# Editing a nanobody against RecF

The target was the DNA replication and repair protein RecF from Pseudoalteromonas atlantica.

Target sequence: MKLDSVQIRNLRNLQHVTFKPSHGVNFILGINGSGKSSILEAIHYLGFGRSFRTSKHKNVIQNEQESFTVFCECLEDSTTQRLGLSRSINDTVSVSINGIKGNKVSDLVSLLPVQIFTPQSSDILLGAPKLRRKYIDWCLFHVEHSFLTCSNAYSRLLKHNNALCRKQQVGYANPQRVYWTDLLAQYGSELTEFRNAMMTRLIPLITSNLAQFLPEFCVEISYYRGWEKGLELNEALTKSADRDYKNGYISVGPHKADVRFKISGKPAQEVLSRGQLRMLVAALQLATTQCLMSYTQKTCIFLLDDVGAELDAAKREVFIDRLLESNTQLFVTAIEEHQLEFIDKYQNKKMFHVEHGQVREES

Starting nanobody, numbered sequentially rather than by an antibody scheme: EVQLVESGGGLVQPGRSLTLSCAASGFTFSEYDYSWYRQAPGKQRELVAMIYGGSTLYADSVKGRFTISRDNAKNSIYLQMNSLRPEDTALYYCAAETVNWFSGTEDTDYWGQGTQVTVSS

Here is the predicted structure of the unmutated complex.
Amino acid sequence: MKLDSVQIRNLRNLQHVTFKPSHGVNFILGINGSGKSSILEAIHYLGFGRSFRTSKHKNVIQNEQESFTVFCECLEDSTTQRLGLSRSINDTVSVSINGIKGNKVSDLVSLLPVQIFTPQSSDILLGAPKLRRKYIDWCLFHVEHSFLTCSNAYSRLLKHNNALCRKQQVGYANPQRVYWTDLLAQYGSELTEFRNAMMTRLIPLITSNLAQFLPEFCVEISYYRGWEKGLELNEALTKSADRDYKNGYISVGPHKADVRFKISGKPAQEVLSRGQLRMLVAALQLATTQCLMSYTQKTCIFLLDDVGAELDAAKREVFIDRLLESNTQLFVTAIEEHQLEFIDKYQNKKMFHVEHGQVREES
Amino acid sequence: EVQLVESGGGLVQPGRSLTLSCAASGFTFSEYDYSWYRQAPGKQRELVAMIYGGSTLYADSVKGRFTISRDNAKNSIYLQMNSLRPEDTALYYCAAETVNWFSGTEDTDYWGQGTQVTVSS
């Protein structure tokens, strides 16, 4: 789905903003503090149900306001859709799809695949394994219809099994613990099958993209499933049980999974410069965009925050070109117009200027 | 203000049935998954039933006897308890469970205060 119009109300410094983006690339110019990242945050909120800038929804609501609202009109196969999300200071959320309220946030998010590249996106590589699991799981959410139900079941069973470990630690043996552990293994094995299949799809795409972005390196990509090779998950859980009961948590399973990137046997993050790490992240995010298009025919909305600070001019242009080849709608922020000198080659584009929370389209 | 208020507990004879209700307010009901927990005197809290994404899971001790359900229009969760046994005696809690990061849930689970179920002759 591509955005035809966007309306934002009471989001940070954006009191009331309406604009009609290009289906191609949208350049958003403004100084820091003007509201340009808040425009991306609004679109991101439609695609994730949360902010990329804060975990606390009330920090997104404009001062003295009770809620924020984001509306859009989208085109999908010649059909216009009207999508809206409102979130209040009291932790209520309202989702509207074609005038029908009462939808879940996950219903909205499934319609609008959104990705974002920010100064913090290198955290995928430098941060905890949870970030790399979210990278895979974003793609699974949009490609595999059964993924969300399986992932939720596993998370609930994990919470329960962790509580059983803590009770065992203080001498309370639960007579149903084998039952609950077997269920955890069942859903954990299914979740791992989803992730293995997704990594099989992603690795060739990432490798192809890296040949363009980092041709001087051979990056080895592997998936660690979260327990030792040669065991079924039930066997691994049984083997770790005494340790888990002593420590009060489950130490093996897909919640411990990771994606590993190595160059000549060393972690890529120890070999690559900051600029090279950004190119690896760009290759990863291009791969998920390509995978989404290939398996679902869904278009991705891609947000590039502060493109001038993150990529040199040649790498920016290549990245944007590859995203557009994947039928992506782009939103690119920059501080200064000269950071966008390459844009004259794009025919399907719009330029917007942001000042004091107001948005103006350049003719 | 977030509230989960359980009701429907009481004293009941073995082999009888009871329906627990949990009324939710102060948050977006449909964004959460739900569970019933119970705590018998001198014992740890245990999971009884879960409802998540249109699916259900049950503790082995209550399978075939208990049924969890939800009504999004009434912002309510139910536990139908059939063929009650003395070992089902406990304080029963409703919980609103956080969902994965693709949802509108907060990062903190919500809990009710509990309703007492006593099964005795």

Every structure and binding outcome described here was predicted by computation, and none was measured.

## Trial 1: F27R, N100D and D107S

Combining F27R in CDR1 with N100D and D107S in CDR3 gave a far poorer predicted binder than the starting design. The binder's Phe27 had lain loosely beside target Asp91 and Thr92, its Asn100 had grazed target Arg50, and its Asp107 had lacked a steady partner. The variant could not be placed reliably on RecF, so its contacts offered no explanation.

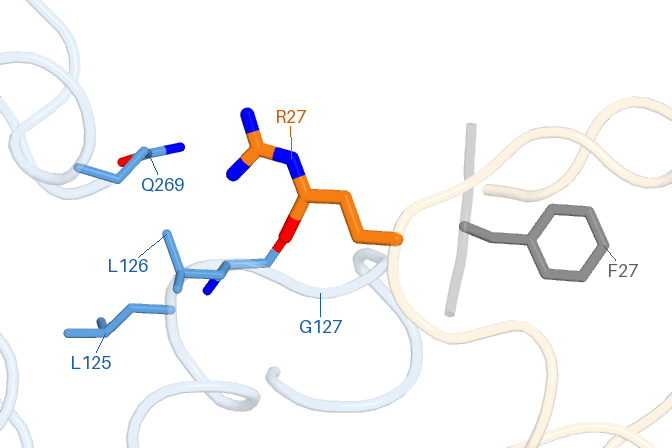
F27R near target Leu125, Leu126 and Gln269, with the old binder laid onto the new pose, the old side chain gray, the new one orange and target residues blue. Dashes in these pictures mark polar contacts in a single prediction; the text counts only contacts that most of the models share.

## Trial 2: E31F

The single CDR1 edit E31F also made the starting design a far poorer predicted binder. The binder's Glu31 had rested against target Val93, Lys104 and Val105 and hydrogen-bonded to the Val105 backbone. Phenylalanine's side chain cannot make that bond, a plausible cause of the loss, although no dependable pose emerged to confirm it.

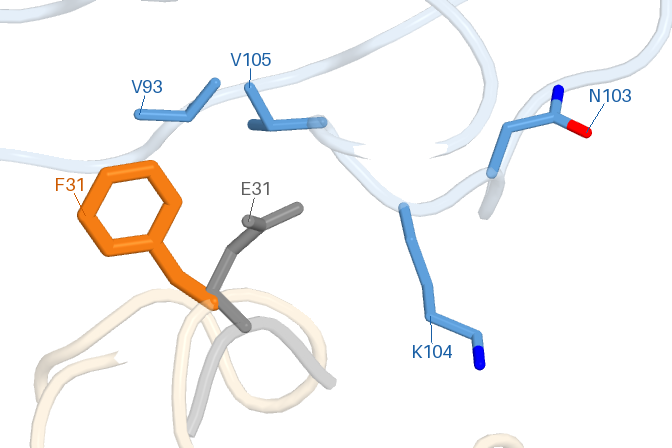
E31F beside target Val93, Asn103, Lys104 and Val105.

## Trial 3: M50F, N100D and S103T

A poorer predicted binder resulted from M50F in CDR2 together with N100D and S103T in CDR3. The binder's Met50 had packed against target Arg156, while its Ser103 had only skimmed target Gly49, Arg50 and Val105. The new pose was too uncertain to interpret, and no single edit could be blamed.

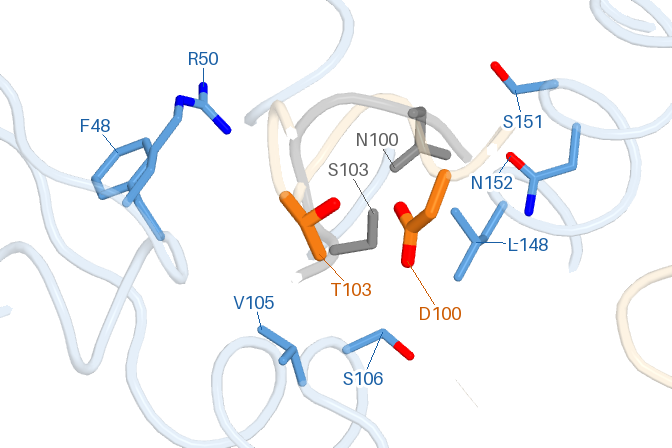
S103T and N100D with target Phe48, Arg50, Val105 and Asn152.

## Trial 4: S30N, N100D and T105E

With S30N in CDR1 and N100D and T105E in CDR3, the nanobody was a far poorer predicted binder. Its Ser30 had made only glancing contact with target Gly102 and Lys104, as had its Thr105 with target Arg87. Without a trustworthy new pose, the loss went unexplained. The starting design remained the running best.

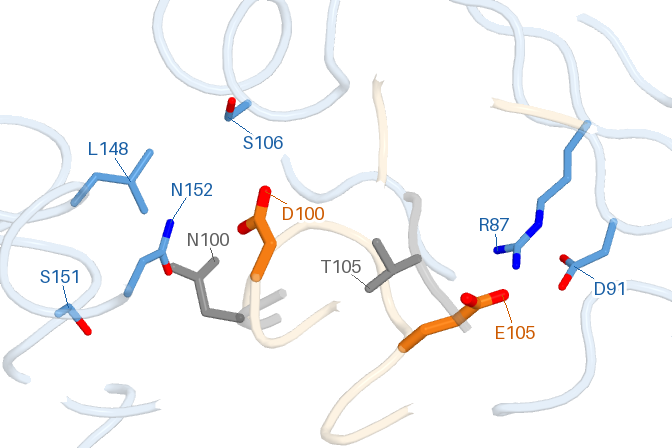
N100D and T105E with target Arg87, Asp91, Ser151 and Asn152.

## Trial 5: M50F, L57M, V99I and E106V

The CDR2 edits M50F and L57M, joined by V99I and E106V in CDR3, produced a far better predicted binder, which became the running best.

The binder's Glu106 had formed a salt bridge with target Arg87 and a hydrogen bond with target His57, but had also sat close to the like charge of target Asp91. In a shifted pose, Val106 lay against target Ser155, Arg156 and Lys159, with its backbone hydrogen-bonded to Lys159. The binder's Phe50 reached target Leu157 as well as Arg156, its Ile99 settled against target Asn152, and its Met57 retained target Leu157 and Tyr187. CDR1 traded target Val93 for Gly102, and binder Asp33 gained a salt bridge with target Lys104.

Arginine and lysine have long hydrocarbon stems that can support nonpolar neighbors. Such packing and relief from charge repulsion may both have helped, but the credit belonged to the edits as a group.

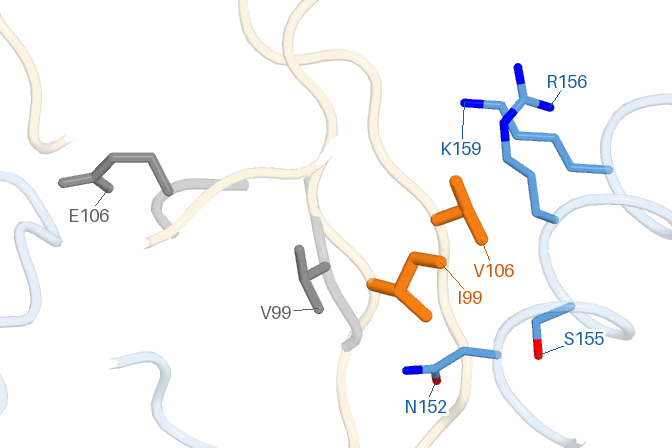
E106V and V99I with target Asn152, Ser155, Arg156 and Lys159, the old binder laid onto the new pose.

## Trial 6: S30N and V106T

Applied to the running best, S30N and V106T yielded a poorer predicted binder. The binder's Asn30 preserved serine's hydrogen bond to the backbone of target Gly102. Its Thr106, however, left valine's site for target Asp91 as the pose shifted, and the salt bridge to target Lys104 disappeared. Threonine replaces one of valine's methyl groups with a hydroxyl, which may have suited the packing site less well.

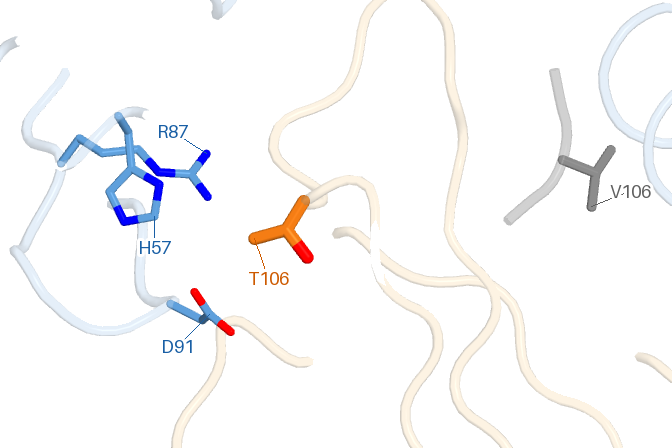
V106T with target His57, Arg87 and Asp91, the old binder laid onto the new pose.

## Trial 7: M57L and V106T

Pairing M57L with V106T likewise gave a poorer predicted binder. The binder's Leu57 touched target Leu157 and Leu183, where methionine had touched Leu157 and Tyr187. Binder Thr106 again moved to target Asp91, and CDR1 returned to target Val93. The repeated shift pointed to V106T, the shared edit, without isolating it.

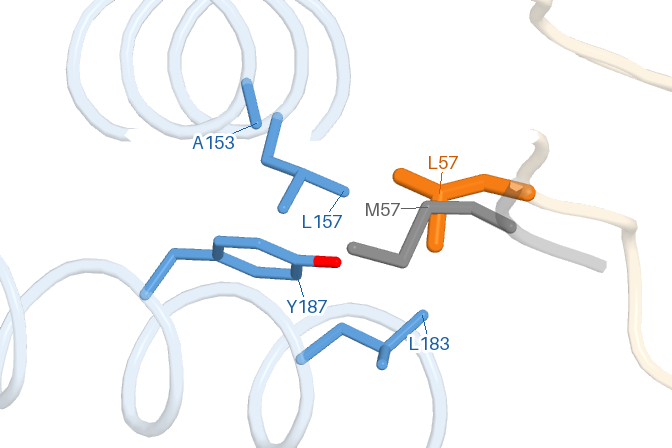
M57L among target Ala153, Leu157, Leu183 and Tyr187.

## Trial 8: N100D

On its own, N100D made a better predicted binder and was carried forward. In the running best, Asn100 had hydrogen-bonded to target Arg50. Aspartate, similar in size but negatively charged, formed a salt bridge there, which probably accounted for the gain. The same edit had appeared in three poorer variants of the starting design, so its value apparently depended on the pose or on the accompanying edits.

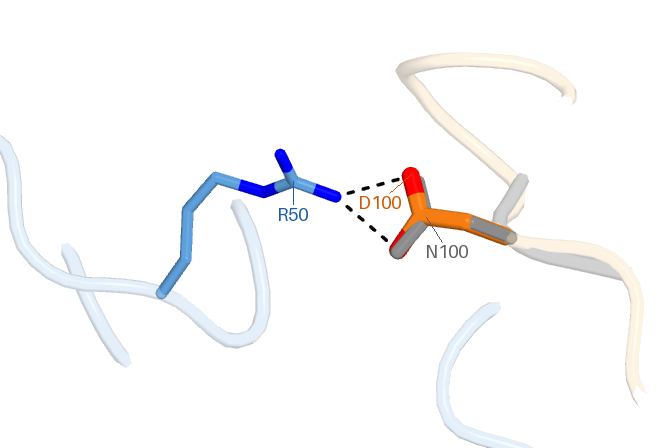
N100D beside target Arg50.

## Trial 9: S103T, T105E and D107S

The CDR3 edits S103T, T105E and D107S left predicted binding about the same and were not kept. The binder's Thr103 packed against target Lys134, which serine had only brushed. Binder position 105 still lacked a steady partner, and position 107 stayed at the fringe of target Lys159. These peripheral sites seemed tolerant of modest polar changes.

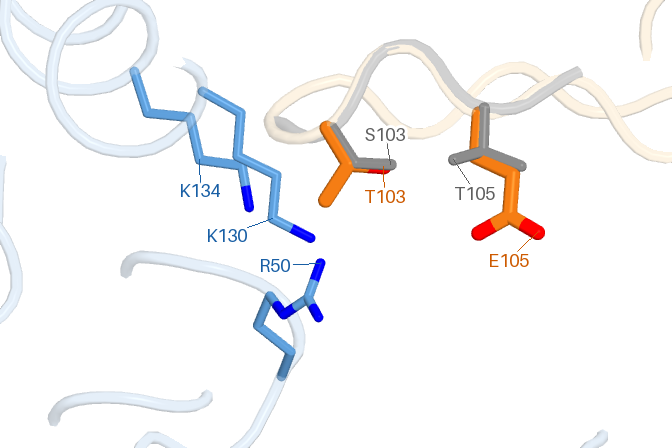
S103T and T105E with target Arg50, Lys130 and Lys134.

## Trial 10: S30N and E31D

Neither a better nor a poorer predicted binder came of S30N and E31D in CDR1, so the running best stood. The binder's Asn30 maintained the bond to the backbone of target Gly102. Its Asp31 hydrogen-bonded to the backbone of target Lys104, whereas glutamate had leaned on Gly102. The shorter acid had found a different contact with no evident advantage.

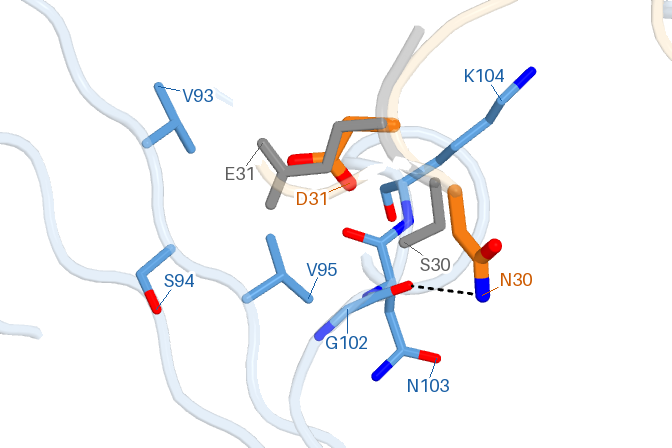
E31D and S30N near target Val93, Gly102, Asn103 and Lys104.

## Trial 11: S30N and M57L

Together, S30N and M57L gave a comparable predicted binder and were set aside. The binder's Asn30 lost the hydrogen bond to target Gly102, while its Leu57 met target Leu157 and Tyr187 just as methionine had. Each edit had earlier accompanied V106T, so their harmlessness here strengthened the inference that threonine had caused those losses.

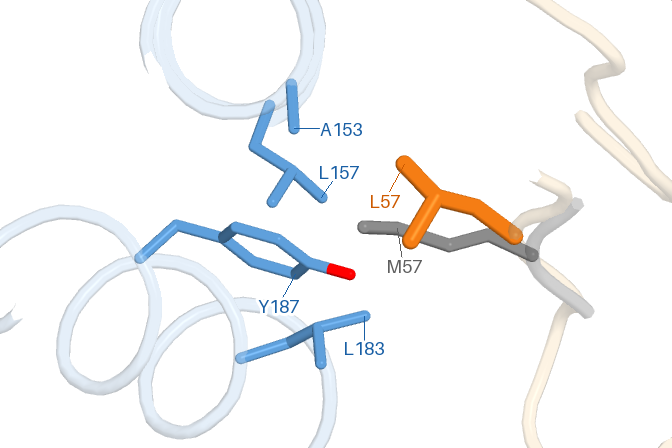
M57L with target Ala153, Leu157, Leu183 and Tyr187.

## Trial 12: F50W, S103T and D107S

A slightly better predicted binder emerged from F50W, S103T and D107S, and it became the running best. Like phenylalanine, the binder's Trp50 lay against target Arg156 and Leu157, while its Thr103 and Ser107 made only marginal contact. Because those two edits had belonged to a neutral combination in trial 9, the broader aromatic ring was the likeliest contributor, although it was not tested alone.

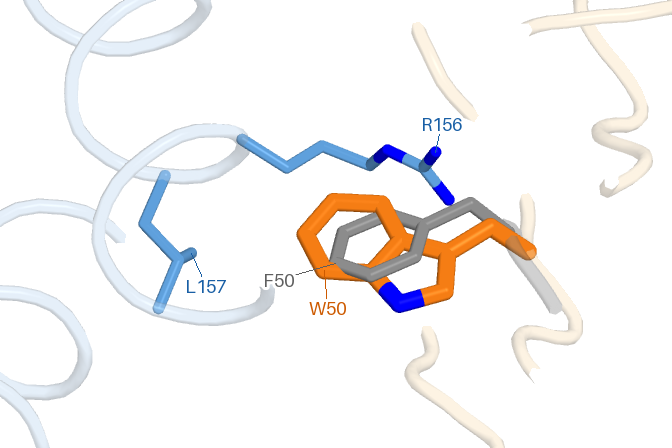
F50W against target Arg156 and Leu157.

## Trial 13: T103W and S107W

Introducing T103W and S107W into CDR3 made the nanobody a poorer predicted binder. Its Trp103 spread over target Arg50, Lys130, Leu131 and Lys134, while its Trp107, like serine, hardly reached target Lys159. Nearby, binder Trp101 lost target Ser106, and binder Phe102 lost target Arg50 but gained Trp138. The added bulk may have disturbed the loop's fit despite the new contacts.

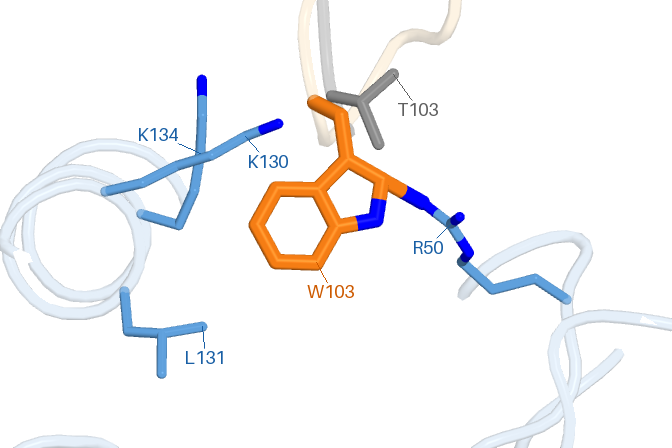
T103W with target Arg50, Lys130, Leu131 and Lys134.

## Trial 14: D100Y and T108D

The CDR3 pair D100Y and T108D gave a far poorer predicted binder. The binder's Tyr100 hydrogen-bonded to target Arg50 and the backbone of target Phe48, but gave up aspartate's salt bridge. Its Asp108, like threonine, scarcely met target Lys159, and its Trp50 lost target Leu157. The missing charge and extra bulk at position 100 were plausible causes, though T108D could not be excluded.

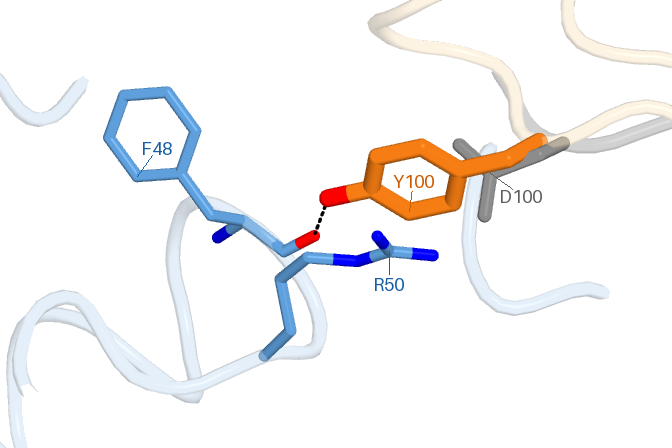
D100Y beside target Phe48 and Arg50.

## The final design and what the predictions favor

The design from trial 12 was the overall best and a far better predicted binder than the start, with a confidently modelled interface. It carried M50W, L57M, V99I, N100D, S103T, E106V and D107S.

Final sequence: EVQLVESGGGLVQPGRSLTLSCAASGFTFSEYDYSWYRQAPGKQRELVAWIYGGSTMYADSVKGRFTISRDNAKNSIYLQMNSLRPEDTALYYCAAETIDWFTGTVSTDYWGQGTQVTVSS

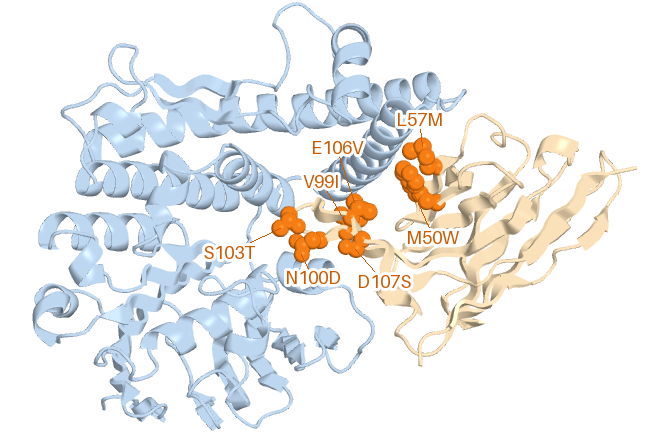
The final complex, with RecF pale blue, the nanobody pale orange and side chains that differ from the start as orange spheres.

The predictions favor nonpolar packing along the target helix from Asn152 to Lys159, supplied by an aromatic ring at binder position 50, methionine or leucine at 57, isoleucine at 99 and valine at 106. They also favor aspartate at binder position 100 opposite target Arg50, the only gain traced to a single edit.

Unedited residues completed the modelled interface. Binder Asp33 and Glu97 paired with target Lys104 and Arg156, respectively, binder Trp101 and Phe102 gathered around target Phe48, and framework Leu47 rested on target His160 and Trp180.

The results argue against glutamate or threonine at binder position 106 and, at least in the starting pose, phenylalanine at 31. They also disfavor tyrosine at 100 combined with aspartate at 108, and paired tryptophans at 103 and 107, where small polar side chains sufficed.